# Reshaping a nanobody's interface with a streptococcal nuclease

The target, a Phage-Barnase-EndoU-ColicinE5/D-RelE like nuclease 3 domain-containing protein from Streptococcus, is represented by this sequence: MQKVTEVGKFSQEIITEFGLSYNENDPIILAKNRKKHMLKRHGDEFADFEKTYSQIPDILTTPDYVGLHPDGKSLQFVKLLEENTLVAVRLDPKNGSVRTMYPLTDNKLKNYLDAKRMRKM

The starting binder is a nanobody (VHH) of 120 residues: QVQLQESGGGLVQPGGSLRLSCAASGSTSSILSMGWYRQAPGKQREQVATIQFTGITGYADSVKGRFTISRDNAKNTVYLQMNSLKPEDTAVYYCNAFSYTPEEGWEHSWGQGTQVTVSS

The two are predicted to dock like this:
Amino acid sequence: MQKVTEVGKFSQEIITEFGLSYNENDPIILAKNRKKHMLKRHGDEFADFEKTYSQIPDILTTPDYVGLHPDGKSLQFVKLLEENTLVAVRLDPKNGSVRTMYPLTDNKLKNYLDAKRMRKM
Amino acid sequence: QVQLQESGGGLVQPGGSLRLSCAASGSTSSILSMGWYRQAPGKQREQVATIQFTGITGYADSVKGRFTISRDNAKNTVYLQMNSLKPEDTAVYYCNAFSYTPEEGWEHSWGQGTQVTVSS
Repeated sequence: MQKVTEVGKFSQEIITEFGLSYNENDPIILAKNRKKHMLKRHGDEFADFEKTYSQIPDILTTPDYVGLHPDGKSLQFVKLLEENTLVAVRLDPKNGSVRTMYPLTDNKLKNYLDAKRMRKM
Repeated sequence: QVQLQESGGGLVQPGGSLRLSCAASGSTSSILSMGWYRQAPGKQREQVATIQFTGITGYADSVKGRFTISRDNAKNTVYLQMNSLKPEDTAVYYCNAFSYTPEEGWEHSWGQGTQVTVSS
């Protein structure tokens, strides 16, 4: 049985801004098995993976930038931390699901902004 | 730019049914979701139903089980099937499309609205 934790909620602002099919306060969850996946894919990219992983709720609750991927399948939350971090949330029928996180360079953030893929919060 | 044309509103008795249609034209490949909103006199516009083009649908609590949103895969047209209509469903119904392009960013487009009146 896969354990999940609620790590965020969809705000009405984000639902309306991105034309999403949720109600206010619908949950964003994180399954425990996703940590192993994130470590495998991106663990070496962080100076302190465990610290940033523990901050996922803060990233989702008070992001500095949010964008909807052009394919419409995921939201991307960005917070300017010691290591700027992007958290990707898949849009499932009843909830968001955290899929991955990775650090974000200043150049990559600029590229997202130039492509109008991020909204400043 | 996306243009929206609504149809299907009208006068119906309580318990009756209506089907609203919204056809999108213009830059339709940029659309990521479409939906229906409504506004009754003296009230704020409220979301009724939304369909993301991934297939995810959502409904306001007040219409769950009575209204169904669907999309014609080929035609960028969405429908709102409204069953078991009640007087409190009386409102102007607006179609909305949400789209993204690199030139415009995220954009909402709105139809002009179609009146639905549920009365004896």

Residues are numbered sequentially along each chain, with no antibody numbering scheme. All structures and binding outcomes here are computed, not measured.

The site includes the end of a target helix at Thr16 to Phe18, the following loop through Gly19, Leu20 and Ser21, and the segment from Ala115 to Arg119. Gly67 to Lys73 and Leu91 to Pro93 complete the surface. The nanobody's CDR1 and CDR2 meet the Gly19 to Ser21 loop, while its CDR3 covers Phe18, Leu68 and the basic stretch around Arg117. Each round mutates the running best, initially the starting binder, and is compared with it.

## Round 1: Ser33Glu

In CDR1, the binder's Ser33 forms a hydrogen bond with the backbone of target Gly19. Replacing it with glutamate is predicted to diminish binding sharply.

The variant has no reliable bound arrangement, so its contacts cannot be read. A long, charged side chain probably fits poorly where a small hydroxyl approaches the target's main chain. The starting binder remains the running best.

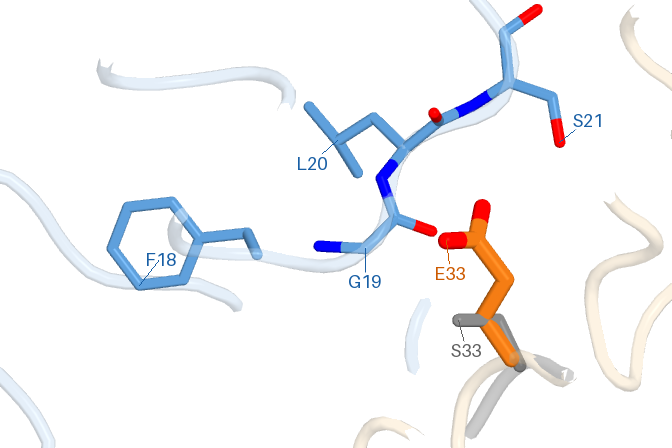
Ser33Glu, laid onto the earlier design's pose near target Phe18 to Ser21, with the old side chain gray, the new one orange and target residues blue. Each close-up shows one of several predicted models, with close polar atoms joined by dashes; the discussion ignores those that don't recur across predictions.

## Round 2: Tyr100Trp and Glu103Ala

Both mutations lie in CDR3. Tyr100 rests against target Pro70 and hydrogen-bonds to the backbone of Ala115, while Glu103 uses its own backbone to bond with target Lys116. With the pair in place, predicted binding is stronger.

Trp100 keeps the Pro70 contact and now bonds to the Lys116 backbone. Ala103 retains its main-chain bond, which needs no glutamate side chain, though binder Gln52 loses contact with target Leu20. The broader indole ring may suit the proline surface, but neither mutation can be credited alone. Both are carried forward.

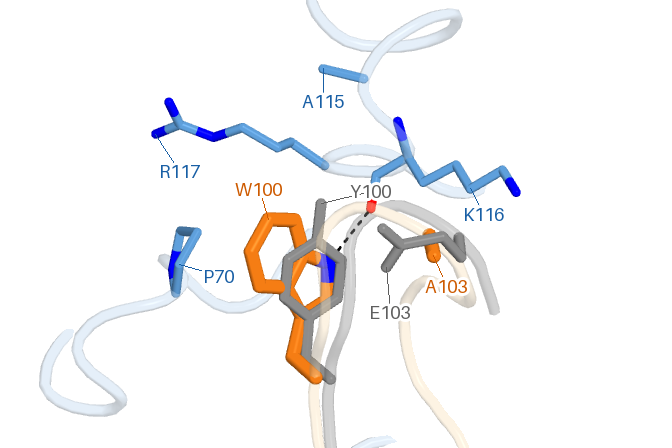
Tyr100Trp and Glu103Ala beside target Pro70, Ala115, Lys116 and Arg117.

## Round 3: Ser33Asp

Aspartate, a shorter acid than glutamate, replaces the serine that bonds to the target's Gly19 backbone. The modelled interaction gets much weaker.

Again, no dependable complex emerges. Aspartate is still larger than serine, and it cannot donate a hydrogen bond as a hydroxyl can, so either difference could matter. Ser33 stays.

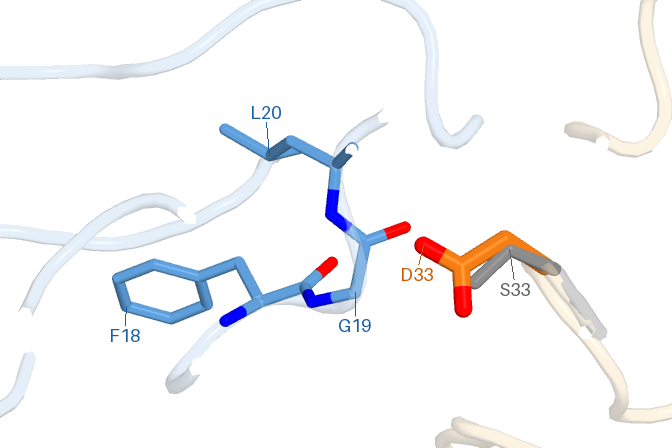
Ser33Asp, laid onto the earlier design's pose, with target Phe18, Gly19 and Leu20.

## Round 4: Gly105Asp

The binder's Gly105, in CDR3, only grazes target Lys116. An aspartate here is predicted to be severely damaging.

An acid near lysine and arginine might seem attractive, yet the binder can no longer be placed with confidence. Glycine may permit a backbone shape or a close approach that a side chain prevents. The running best is unchanged.

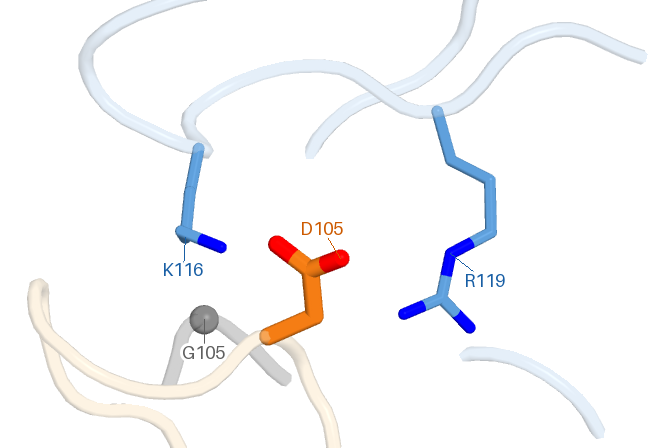
Gly105Asp near target Lys116 and Arg119.

## Round 5: Ser33Tyr

This mutation moves the hydroxyl that bonds to target Gly19 onto the end of an aromatic ring. Predicted binding is far weaker.

The bound position is again uncertain. Since neutral tyrosine fares as poorly as the acids, limited room is a likelier common explanation than charge alone. Serine is retained.

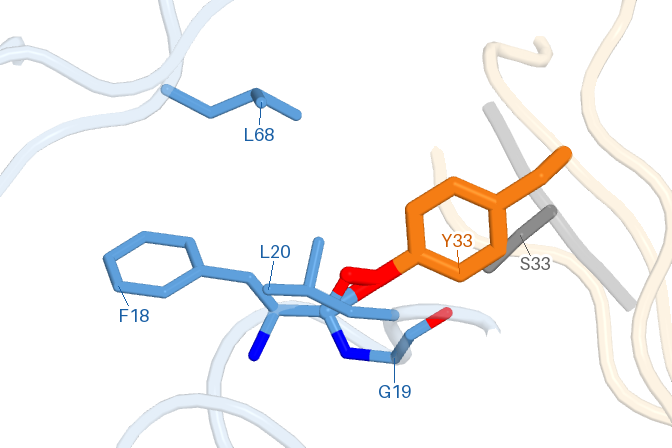
Ser33Tyr with target Phe18, Gly19, Leu20 and Leu68.

## Round 6: Trp106Tyr

Trp106 of CDR3 lies against target Phe18, Gly67, Leu68 and Lys116 to Arg119, and hydrogen-bonds to the Leu68 backbone. Exchanging it for tyrosine is predicted to boost binding greatly.

Tyr106 gives up contact with Lys116 and Met118 in this model but keeps the rest. It adds a hydrogen bond to the Arg117 backbone, and its own backbone bonds to Arg119. Elsewhere, binder Gln52 and Ile56 gain packing against target Leu20 and Leu91, respectively, while Thr50 loses a hydrogen bond to target Ser21.

The slimmer ring probably preserves the nonpolar fit while bringing a hydroxyl to the target's main chain. This variant becomes the running best.

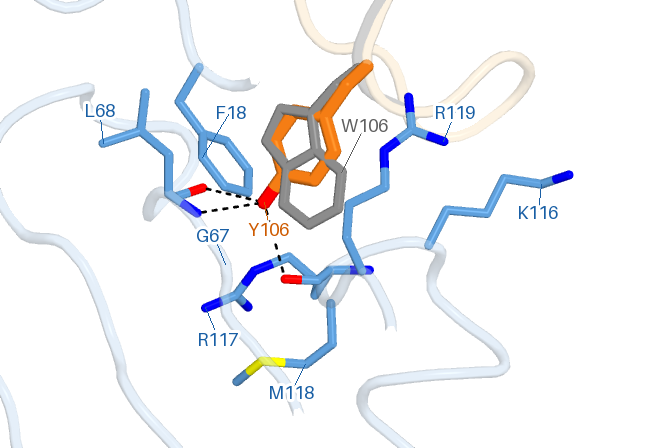
Trp106Tyr among target Phe18, Gly67, Leu68 and Lys116 to Arg119.

## Round 7: Tyr106Ala

Alanine removes the ring that contacts target Phe18 and Leu68, along with the hydroxyl available to the target's backbone. The change is predicted to diminish binding drastically.

No trustworthy pose is found. A methyl group presumably leaves too much of this surface uncovered, so the gain in round 6 is unlikely to reflect smaller size alone. Tyr106 stays.

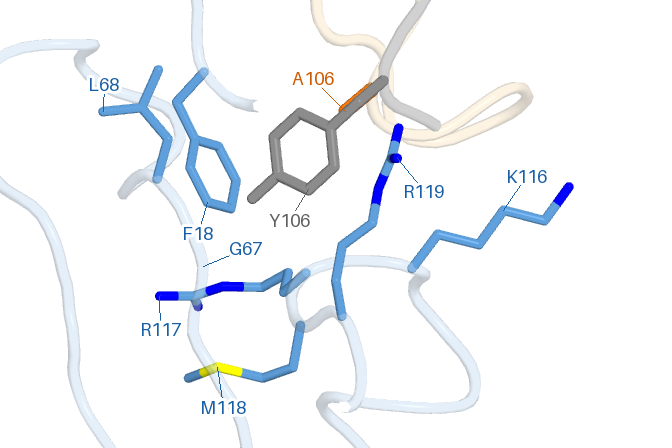
Tyr106Ala facing target Phe18, Gly67, Leu68 and Lys116 to Arg119.

## Round 8: Thr57Ile

In CDR2, Thr57 makes only glancing contact with target Ser21. Isoleucine, also branched but nonpolar, is predicted to be advantageous.

Ile57 is just as peripheral, so its own contacts do not explain the gain. Nearby, binder Gln52 adds a hydrogen bond to target Ser21, and Thr54 gains contact with target Gly72, suggesting a small adjustment of CDR2. Ile57 joins the running best.

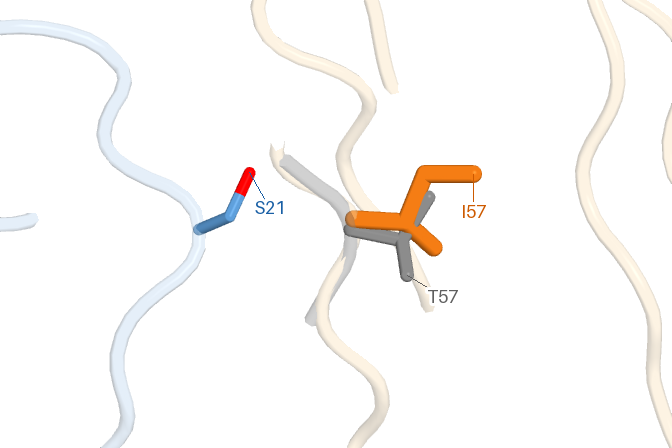
Thr57Ile next to target Ser21.

## Round 9: Leu32Ile and Tyr106Thr

Leu32 in CDR1 brushes target Leu68, Pro70 and Gly72. Tyr106 spans Phe18, Gly67, Leu68 and Arg117 to Arg119, with hydrogen bonds to the target's backbone. When both are mutated, the modelled interaction gets far weaker.

The model cannot settle on a convincing complex. Threonine has a hydroxyl but lacks tyrosine's reach and flat surface, which makes it the likelier cause in view of round 7. Leu32Ile is not tested alone, however, and neither mutation is kept.

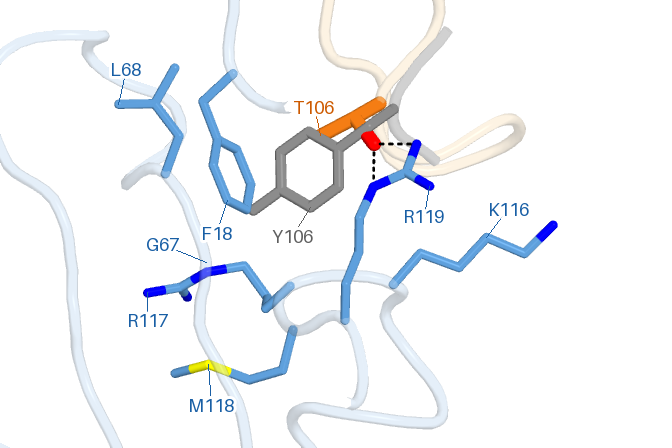
Tyr106Thr with target Phe18, Gly67, Leu68 and Lys116 to Arg119.

## Round 10: Gly105Tyr

A large aromatic residue replaces the glycine that skims target Lys116. Predicted binding is much weaker.

Tyr105 does lie against Lys116, but its neighbour Tyr106 loses contact with target Gly67 and Met118. Together with the aspartate result, this suggests that a side chain at position 105 disturbs how CDR3 seats Tyr106. Glycine remains.

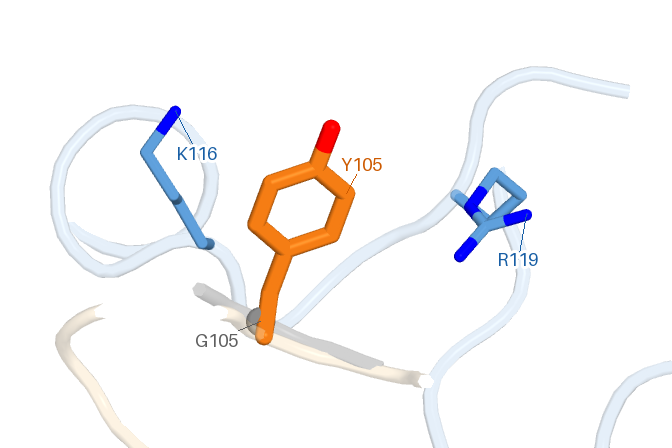
Gly105Tyr beside target Lys116 and Arg119.

## Round 11: Ile56Leu

Ile56 of CDR2 nestles against target Leu91, Asp92 and Pro93, and its backbone bonds to Ser21. Leucine is predicted to be tolerated, leaving binding about the same.

Leu56 covers the same patch, although the backbone bonds from binder positions 56 and 50 to Ser21 disappear. Either aliphatic shape seems able to serve this largely nonpolar surface. With no clear gain, the running best keeps Ile56.

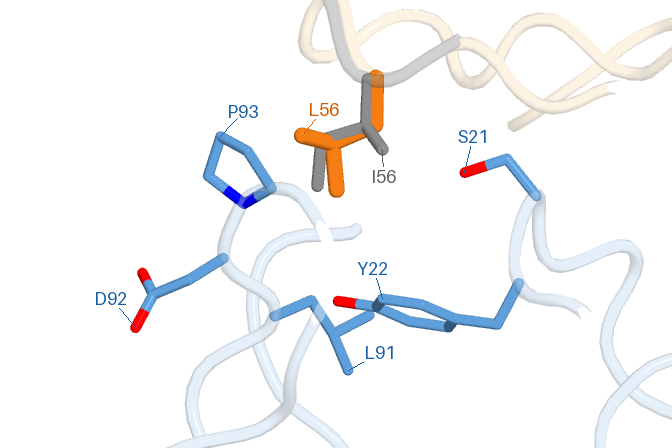
Ile56Leu with target Ser21, Tyr22, Leu91, Asp92 and Pro93.

## Round 12: Thr54Tyr

The CDR2 residue Thr54 sits against target Gly72 and Lys73. Tyrosine in its place is predicted to diminish binding.

Tyr54 keeps those contacts and adds a hydrogen bond to the target's Leu91 backbone, but binder Tyr106 loses contact with Met118. The bulkier ring may shift the nanobody enough to cost more than the new bond provides. Thr54 is retained.

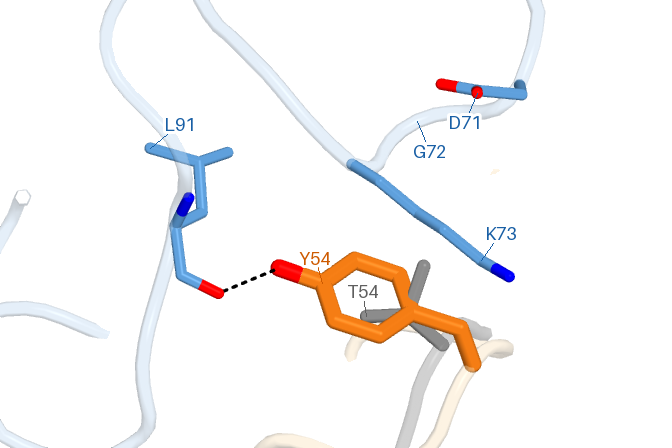
Thr54Tyr near target Asp71, Gly72, Lys73 and Leu91.

## Round 13: Ile51Leu

Ile51 in CDR2 has only marginal contact with target Ser21. After its replacement by leucine, predicted binding is essentially unchanged.

Leu51 is equally remote from the interface, probably because this side chain points mainly into the nanobody. The running best stays as it is.

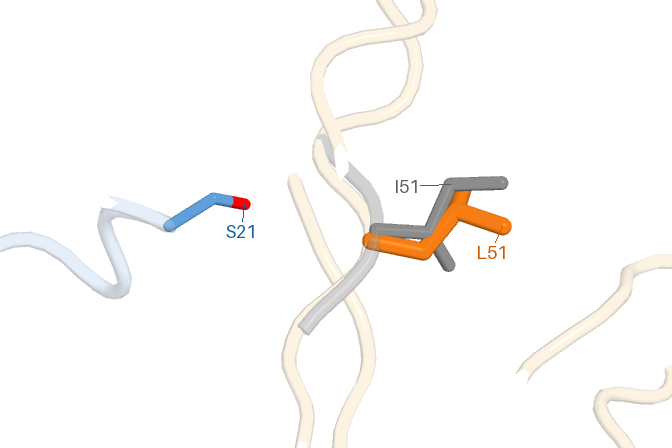
Ile51Leu near target Ser21.

## Round 14: Thr50Asn and Gln52Ser

Both CDR2 residues lie against target Leu20 and Ser21. Thr50 bonds to Ser21 through its own backbone, while Gln52 bonds to that residue's backbone and side chain. The double mutation is predicted to be highly damaging.

Asn50 hydrogen-bonds to Ser21 and the Gly19 backbone, but Ser52 scarcely reaches Ser21, and neither covers Leu20. Binder Phe98 gains contact with target Glu17, while Thr54 loses Gly72 and Tyr106 loses Met118. Losing glutamine's reach and the Leu20 packing may explain the result, though the mutations' effects cannot be separated. Both are dropped.

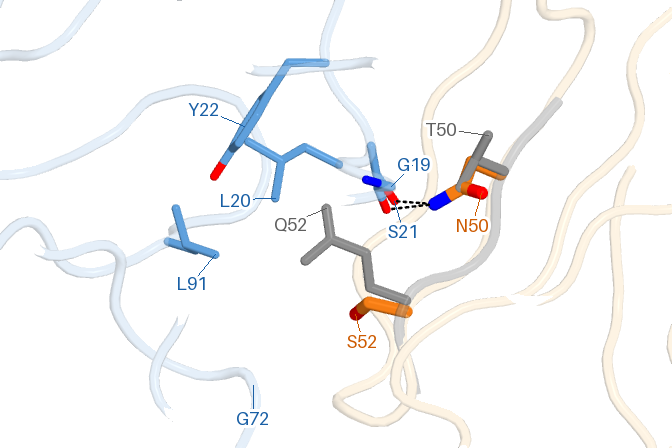
Thr50Asn and Gln52Ser with target Gly19 to Tyr22, Gly72 and Leu91.

## Round 15: Ile51Tyr

Tyrosine replaces the isoleucine at the fringe of target Ser21. The modelled interaction gets neither appreciably stronger nor weaker.

Tyr51 also makes only slight contact. As with leucine, the side chain appears to contribute little to recognition, and Ile51 stays.

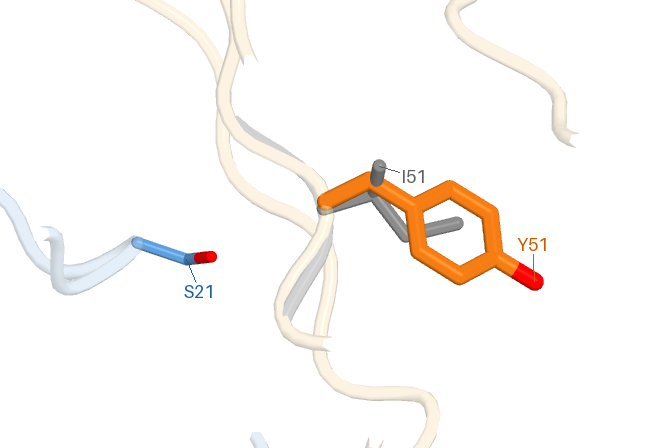
Ile51Tyr near target Ser21.

## The resulting design

The best design overall comes from round 8 and carries Thr57Ile, Tyr100Trp, Glu103Ala and Trp106Tyr. Its predicted binding is far stronger than the starting binder's, and its interface is modelled with confidence.

Its sequence is: QVQLQESGGGLVQPGGSLRLSCAASGSTSSILSMGWYRQAPGKQREQVATIQFTGIIGYADSVKGRFTISRDNAKNTVYLQMNSLKPEDTAVYYCNAFSWTPAEGYEHSWGQGTQVTVSS

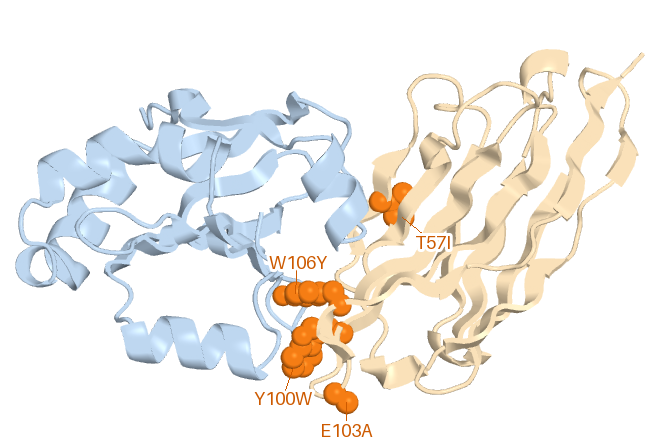
The whole final complex, with the target pale blue, the binder pale orange and side chains that differ from the start shown as orange spheres.

## What this target wants from a binder

The predictions favor an aromatic residue at binder position 106, best of all tyrosine among those tried, to cover target Phe18 and Leu68 and bond to exposed backbone. Trp100 against target Pro70 and Arg117 is favored in combination with Ala103. Binder Phe98 adds packing at Phe18 and Leu68, and His108 bonds to the Thr16 and Glu17 backbone, though neither is varied.

Along the target's Gly19 to Ser21 loop, the models favor a small Ser33 and the pairing of Thr50 with a long, polar Gln52. Position 56 accepts isoleucine or leucine against target Leu91 and Pro93. Isoleucine is preferred to threonine at 57, probably indirectly, while position 51 is permissive.

The computed results argue against larger residues at 33, replacing Gly105, small residues at 106, tyrosine at 54, and the Asn50 and Ser52 pair. They favor preserving the close fit to the target's backbone over adding bulk for a new contact.